Researcher: This site mixes oily and aromatic side chains with charged ones, so a binder has to cover the greasy surface without stranding a charge. The target is a T20D4.11-like domain-containing protein from Caenorhabditis briggsae, and the design is a 63-residue minibinder.

Target: MRKINTTCTDFLKCATKFKCGRTRKDVEEINKAVTLCDFHAFHLSPGWLDCVEKLDTTCVREWDPFPDLEGTEEENTVKQKEACRNFFGKDNCMEKEMLDMCSLDLWEDIRKHYLATNKVIKACDFD

Starting design: RRRFRFREPLLKMIMRMMKELKDLFRSPRFKSILKSHGFSPFPFDDDDDDDDLEELRSLFERF

Modelled complex:
């Protein structure tokens, strides 16, 4: 993680400058890197680590919004469709548990990072 | 101490997103964009993935 943390830190300092005069495709790839760097940094943050320490339920154990897609295309499509139906856990349990055990601010951060990551990897269509 | 394997999907998901990010930084087009601004990201290999997994497990094992 040291190499990826250093790369992301340096990249994020300059990310807005990289976008100037670029094609839409290049801007999309830059935005994907920004989003994934932020996602990674968030999961190392004290707020996330303190919250997840309190969560030891079936909800968090089964929470898999971006599952491994190592099967056939047909199997992967089914797997991702089910993940999209339960993107924040069965019956939205991750929101309920994070609000109960952690905080509204942290839940909003989680929601923000996971929805942003979904958009750049194009996993779920929540239109 | 709770067994970390009960949070295995979360750990695997974080490792997958790190791989997506490493692949993006390795891509020729992205390297060209970064190089035009004097940025040269670290090369990554599969041994780094194992170290990253163990470091992430250490952070999550206190849970």
């Amino acid at each position: 993680m040291r190499k990826i943390n250093t790369t992301c830190t340096d990249f994020l300092k300059c990310a807005t400058k990289f976008k100037c005069g670029r094609t839409r495709k290049d801007v999309e790839e830059i935005n994907k890197a920004v989003t994934l760097c932020d996602f990674h940094a968030f999961h190392l943050s004290p707020g996330w680590l303190d919250c997840v320490e309190k969560l030891d339920t079936t909800c968090v154990r089964e929470w898999d919004p971006f599952p491994d897609l190592e099967g056939t295309e047909e199997e992967n499509t089914v797997k991702q469709k089910e993940a999209c139906r339960n993107f924040f856990g069965k019956d939205n349990c991750m929101e309920k548990e994070m609000l109960d055990m952690c905080s509204l601010d942290l839940w909003e951060d989680i929601r923000k990072h996971y929805l942003a990551t979904n958009k750049v990897i194009k996993a779920c269509d929540f239109d | 101490r709770r067994r970390f394997r009960f949070r295995e999907p979360l750990l695997k998901m974080i490792m997958r997103m790190m791989k997506e990010l490493k692949d993006l930084f390795r891509s020729p087009r992205f390297k060209s964009i970064l190089k035009s601004h004097g940025f040269s990201p670290f090369p990554f290999d599969d041994d780094d993935d194992d170290d990253d997994l163990e470091e992430l497990r250490s952070l999550f094992e206190r849970f």

Modeller: Every structure and effect here comes from comparing computed models, and none is measured.

Researcher: Does F30D do anything to predicted binding?

Modeller: Yes, it weakens it greatly. Binder Phe30, in helix 2, rests against target Phe11, Glu29, Ile30 and Ala33. With aspartate there, no reliable pose emerges. Presumably a small acid cannot cover that oily patch and is repelled by Glu29. We keep the starting design.

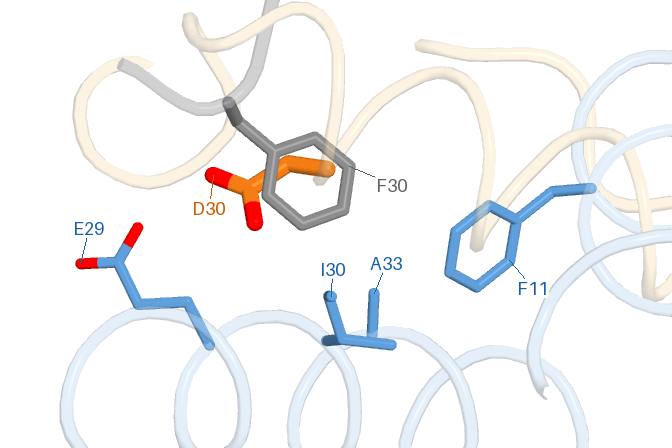
F30D laid onto the earlier pose near target Phe11, Glu29, Ile30 and Ala33, with the old side chain gray, the new one orange and target residues blue. These views use one predicted model apiece and draw its polar contacts as dashes; the discussion ignores those that don't recur across predictions.

Researcher: Quick check on L21M+F39H: gain, loss or wash?

Modeller: A predicted wash, so neither is kept. In binder helix 1, Met21 retains leucine's contacts with target Ile4, Leu36 and Cys37, trading Ala33 for Cys8. Flexible methionine plausibly fits the same space. In the binder's loop, His39 keeps target Phe18 but loses Asp10 and Phe11.

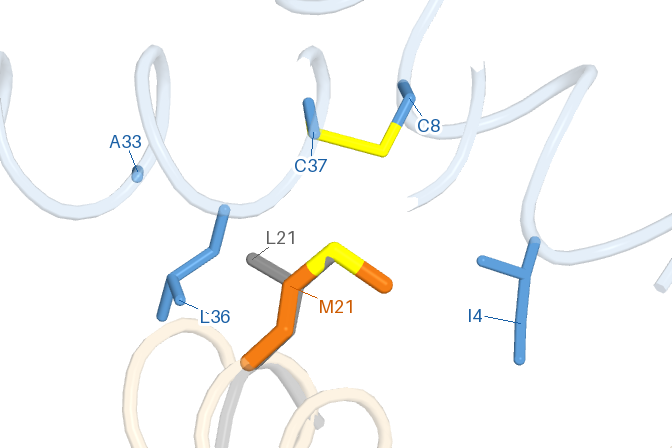
L21M beside target Ile4, Cys8, Ala33, Leu36 and Cys37.

Researcher: What would you expect from D51E+F60Y?

Modeller: Stronger binding, probably. Both sit in binder helix 3, where position 51 has no lasting target contact either way. Binder Phe60 touched target Leu49. Tyrosine keeps that, reaches Val52, and hydrogen-bonds to Trp48 and the His43 backbone. Its hydroxyl is the likely explanation, though the edits are not separated. This becomes the best design so far.

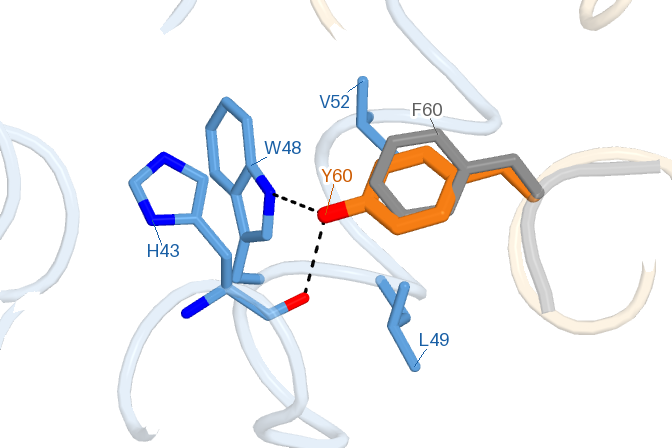
F60Y with target His43, Trp48, Leu49 and Val52.

Researcher: Does L21F+S36E+F39L change binding?

Modeller: Yes, it is predicted to weaken it, so we drop it. Binder Phe21 adds target Thr7 and His40 but loses Ala33, while neighbouring binder Phe25 loses target Ile4 and Cys37, which suggests crowding. Binder Glu36 turns serine's hydrogen bond with target Arg22 into a salt bridge, and binder Leu39 holds only target Phe18.

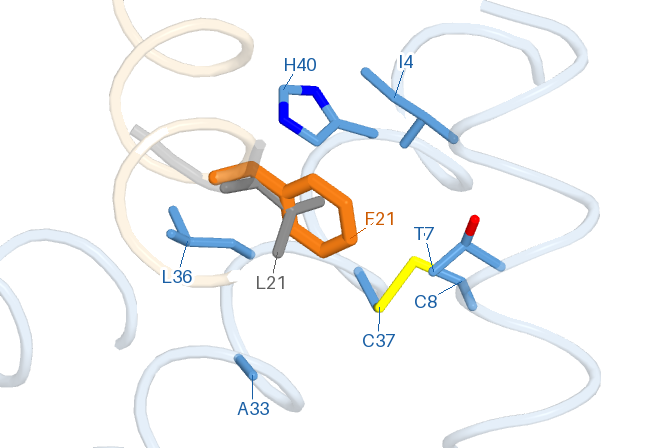
L21F among target Ile4, Thr7, Cys8, Ala33, Leu36, Cys37 and His40.

Researcher: Is M13F+R62Y a gain, a loss or a wash?

Modeller: A wash in the prediction, and not kept. Binder Met13, in helix 1, lies against target Phe39, Phe66 and Tyr114. Phenylalanine keeps these and adds Trp63, Asp64 and Pro65, so a ring seems to fit, without evident benefit. Binder position 62 makes no stable contact before or after.

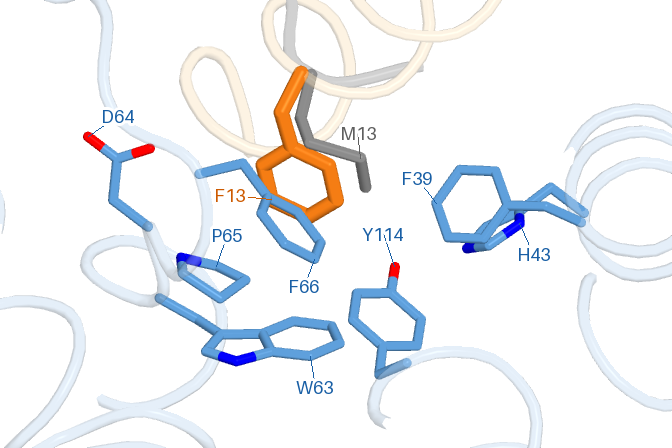
M13F near target Phe39, Trp63, Asp64, Pro65, Phe66 and Tyr114.

Researcher: How should L21Y+F30W fare against the target?

Modeller: Expect weaker binding, so it is set aside. Binder Trp30 keeps the old ring's partners and adds a hydrogen bond to target Glu29. Binder Tyr21, however, loses target Cys8 and Ala33, and binder Phe25 comes off target Ile4 and Thr7. Crowding at 21 is plausible again, though tryptophan may contribute.

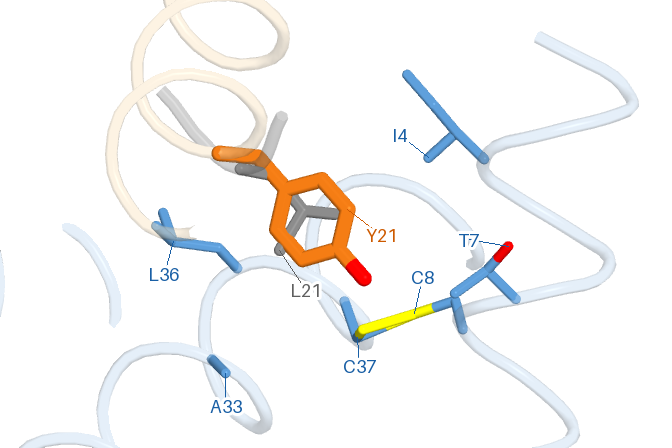
L21Y beside target Ile4, Thr7, Cys8, Ala33, Leu36 and Cys37.

Researcher: Does E20I affect binding at all?

Modeller: Yes, it strengthens predicted binding. Binder Glu20, in helix 1, formed a salt bridge with target Lys32, whereas isoleucine only grazes Lys32 and Leu36. Nearby, binder Arg16 gains a salt bridge with target Asp64 and packs against Pro67 and Asp68, giving up a backbone hydrogen bond to Pro67. Perhaps removing the acid frees that arginine, but isoleucine's own contacts do not explain the gain. This is now the best design so far.

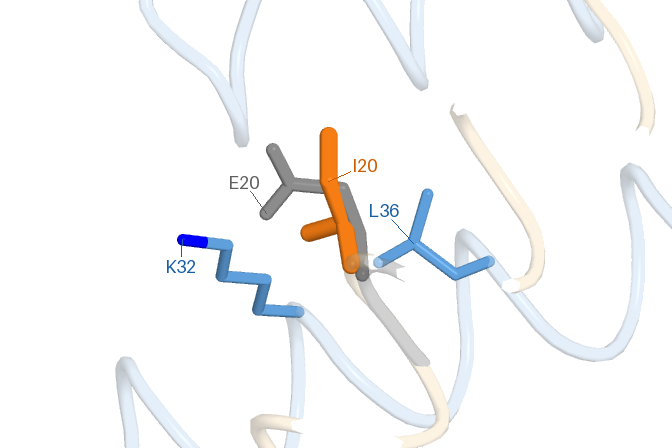
E20I next to target Lys32 and Leu36.

Researcher: And E55D+F63V: gain, loss or wash?

Modeller: A computed wash, so nothing carries forward. Binder Asp55, in helix 3, still touches target Met1 and hydrogen-bonds to its backbone, so the shorter acid apparently suffices. At the binder's tail, Val63 rests on target Glu53, which phenylalanine only brushed.

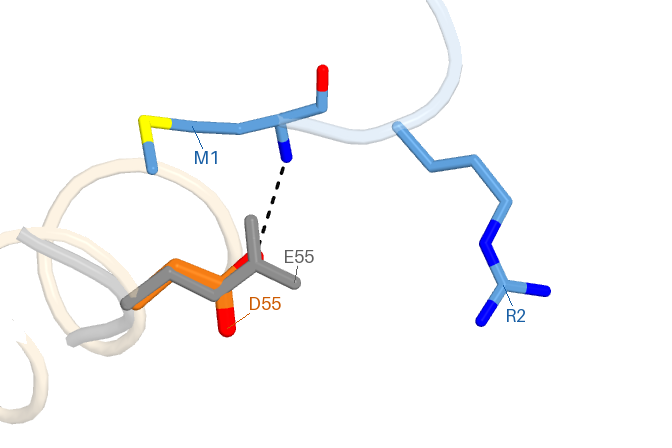
E55D beside target Met1 and Arg2.

Researcher: What would you expect with R16Q+I33F+Y60A?

Modeller: Expect far weaker binding, with no dependable pose, so it is dropped. Glutamine lacks the charge that paired binder Arg16 with target Asp64, and alanine cannot make binder Tyr60's hydrogen bonds. Binder Ile33 sat among target Phe18, Arg22, Asp26 and Ile30, where a ring might not fit. Any of these could be responsible.

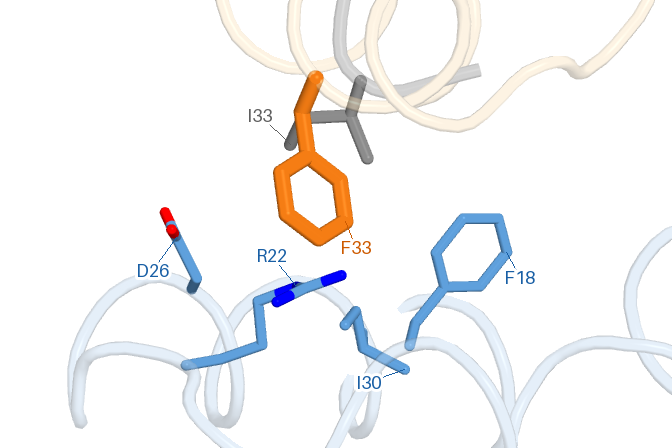
I33F with target Phe18, Arg22, Asp26 and Ile30.

Researcher: Does M17L+L34K+F39M do anything to binding?

Modeller: Yes, the model has it weaker, and we discard it. Binder Leu17 keeps target Phe39 and Phe66 but loses methionine's reach to Ile121. Binder Leu34 covered target Phe11 and Phe18, and lysine holds neither, perhaps because its charge prefers water. Binder Met39 retains only target Phe18.

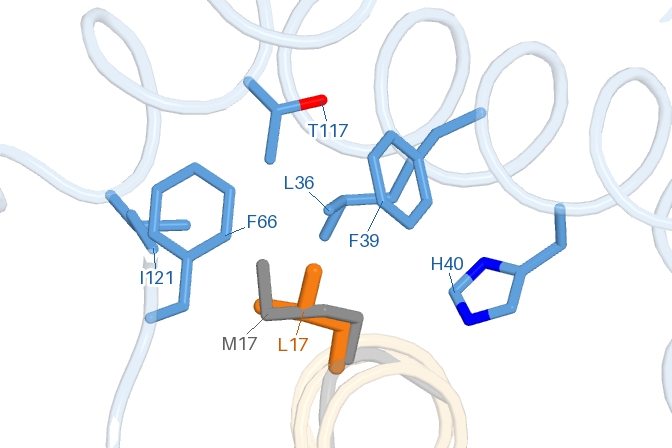
M17L near target Leu36, Phe39, His40, Phe66, Thr117 and Ile121.

Researcher: Quick check on L10F+I14F+L21F: which way does it go?

Modeller: A large predicted loss, so it is not kept. In binder helix 1, position 10 moves from target Trp63 to His43 and Trp48, and position 14 spreads beyond His43 to Met1, Phe39 and His40. Binder Phe21 again trades away target Ala33, and binder Phe25 loses target Ile4 and Cys37. So many rings on one face may keep the helix from seating properly.

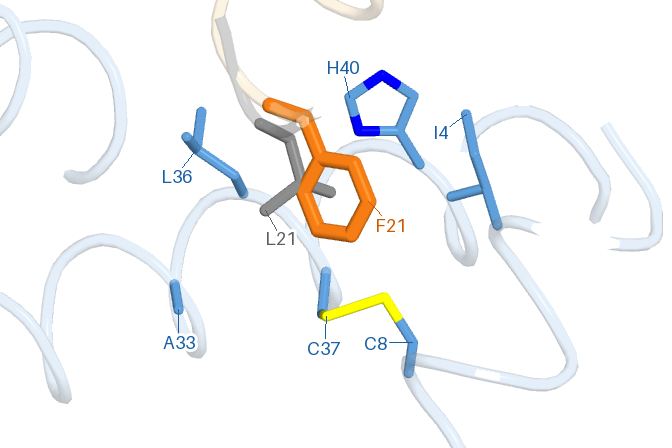
L21F among target Ile4, Cys8, Ala33, Leu36, Cys37 and His40.

Researcher: What would you expect if L24V+F39M+P43V were applied?

Modeller: Probably stronger binding. Binder Val24 keeps leucine's contacts with target Lys32 and Ala33 and adds Glu29. Binder Phe25 reaches target Cys8, and binder Ser27 hydrogen-bonds to target Glu29, so the smaller side chain may let this region settle. In the binder's loop, Met39 gives up target Asp10, Cys14 and Phe18, and Val43 loses proline's faint touch on Lys3. No edit can be credited alone, and together they give the best design so far.

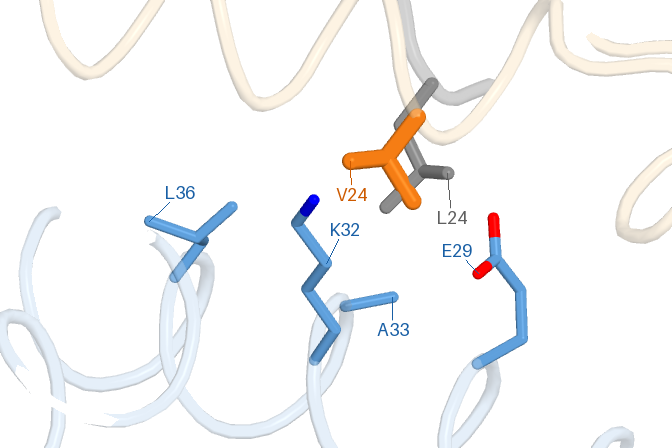
L24V beside target Glu29, Lys32, Ala33 and Leu36.

Researcher: Does R3K make any difference to binding?

Modeller: Not really, it is predicted to be neutral and is left out. Binder Arg3 has no settled target contact, and lysine, with the same charge, just skims target Asp56.

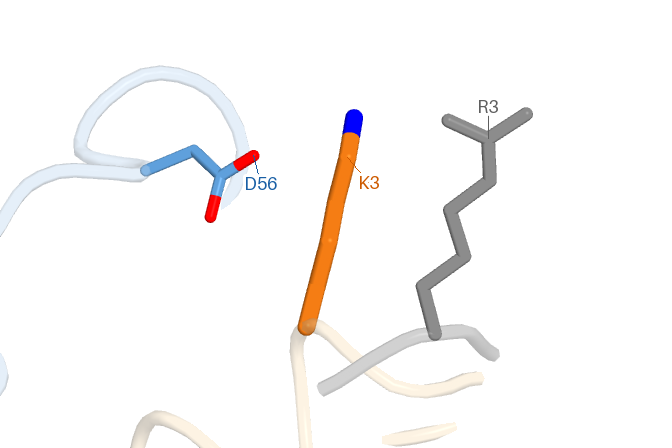
R3K near target Asp56, with the old binder laid onto the new pose.

Researcher: Gain, loss or wash for M13S+M18L+L21A?

Modeller: A predicted loss, so we leave it. Binder Ser13 hydrogen-bonds to target Asp64 and the Phe66 backbone but loses Phe39 and Tyr114. Binder Leu18 keeps target Ile4 and His40 but loses Met1, and binder Ala21 touches only target Leu36. The new polar bonds seem not to repay the lost hydrophobic packing.

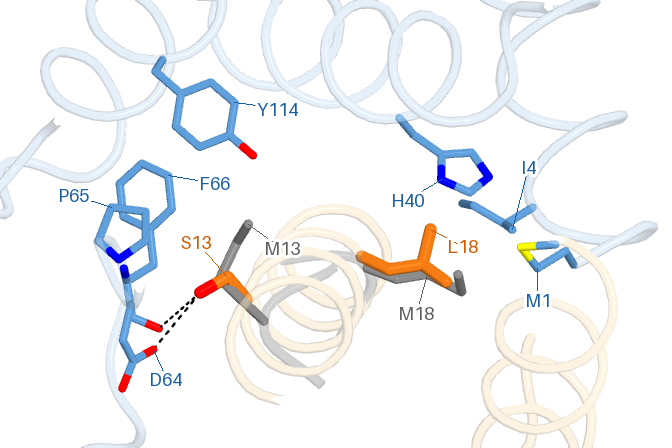
M13S and M18L with target Met1, Ile4, His40, Asp64, Pro65, Phe66 and Tyr114.

Researcher: What do you expect from M13I+F44Y?

Modeller: Weaker binding, likely, so neither is kept. Binder Ile13 touches only target Pro65, abandoning Phe39, Phe66 and Tyr114, perhaps because the branched side chain lacks reach. In the binder's loop, Tyr44 keeps target Lys3, Ile4 and Thr7 and adds a hydrogen bond to Thr7. That makes position 13 the likelier cause.

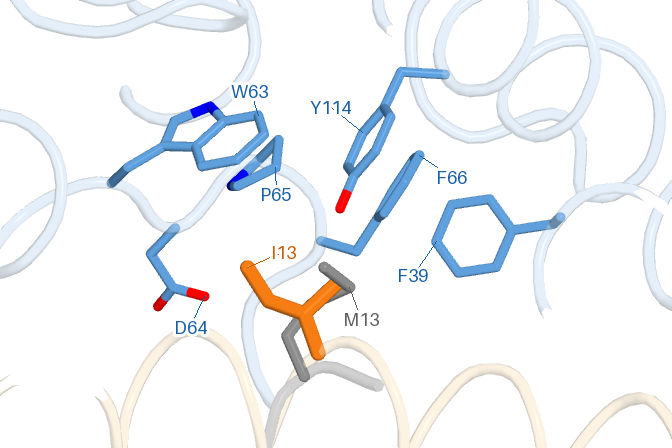
M13I near target Phe39, Trp63, Asp64, Pro65, Phe66 and Tyr114.

Researcher: Does F6A+H37S+E55D alter binding?

Modeller: Not really, the prediction is neutral, so these are not adopted. Binder Ala6 touches target Thr57 in place of Asp56 and Arg61. Binder Ser37 keeps histidine's contact with target Phe18 and its hydrogen bond to Arg22. Binder Asp55 loses the hydrogen bond to target Met1, at no apparent cost overall.

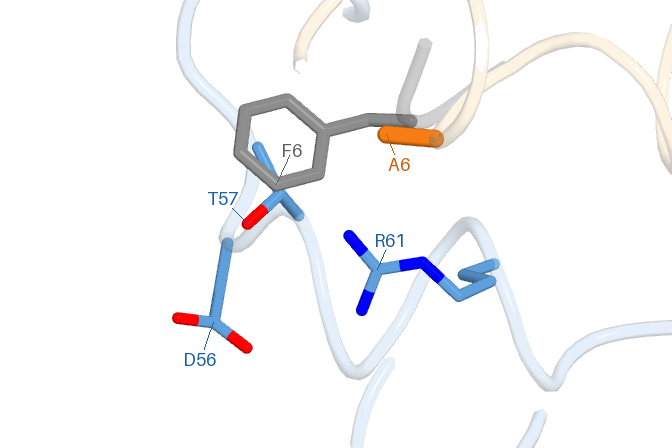
F6A beside target Asp56, Thr57 and Arg61.

Researcher: Which design comes out best overall?

Modeller: The mutant carrying E20I+L24V+F39M+P43V+D51E+F60Y. It is predicted to bind far better than the start, with a confidently modelled interface.

Final design: RRRFRFREPLLKMIMRMMKILKDVFRSPRFKSILKSHGMSPFVFDDDDDDEDLEELRSLYERF

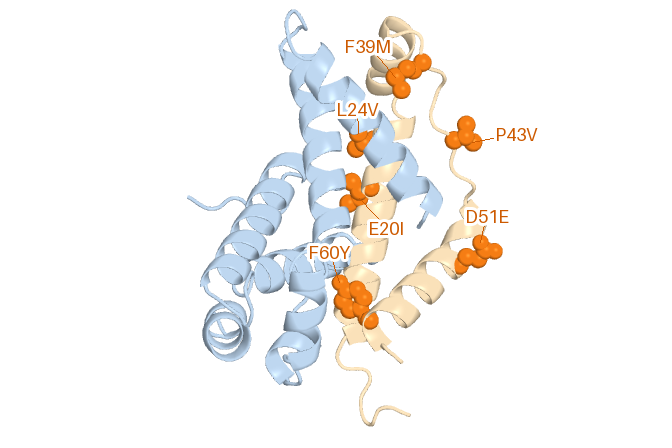
The whole final complex, with the target pale blue, the binder pale orange and side chains that differ from the start as orange spheres.

Researcher: So what does this target want from a binder?

Modeller: The predictions favor a well-fitted hydrophobic face on helix 1. That means methionine or phenylalanine at binder position 13 and methionine at 17, against target Phe39 and Phe66, with leucine or methionine at 21 and phenylalanine at 25, against target Ile4 and Cys37. Binder Phe30 covers target Phe11 and Ala33.

Around that core, they favor binder Arg16 facing target Asp64, isoleucine over glutamate at 20, and binder Tyr60 hydrogen-bonding to target His43 and Trp48. Valine at 24 and keeping aliphatic residues at 33 and 34 also fit, though that evidence, like much of the rest, comes from combined edits. Binder positions 3, 6, 37, 55, 62 and 63 look tolerant.

The clearest thing to avoid is an acid at 30. Mutants with rings or alanine at 21, added rings at 10 and 14, serine or isoleucine at 13, or lysine at 34 are also predicted to bind worse, even when they pick up new contacts.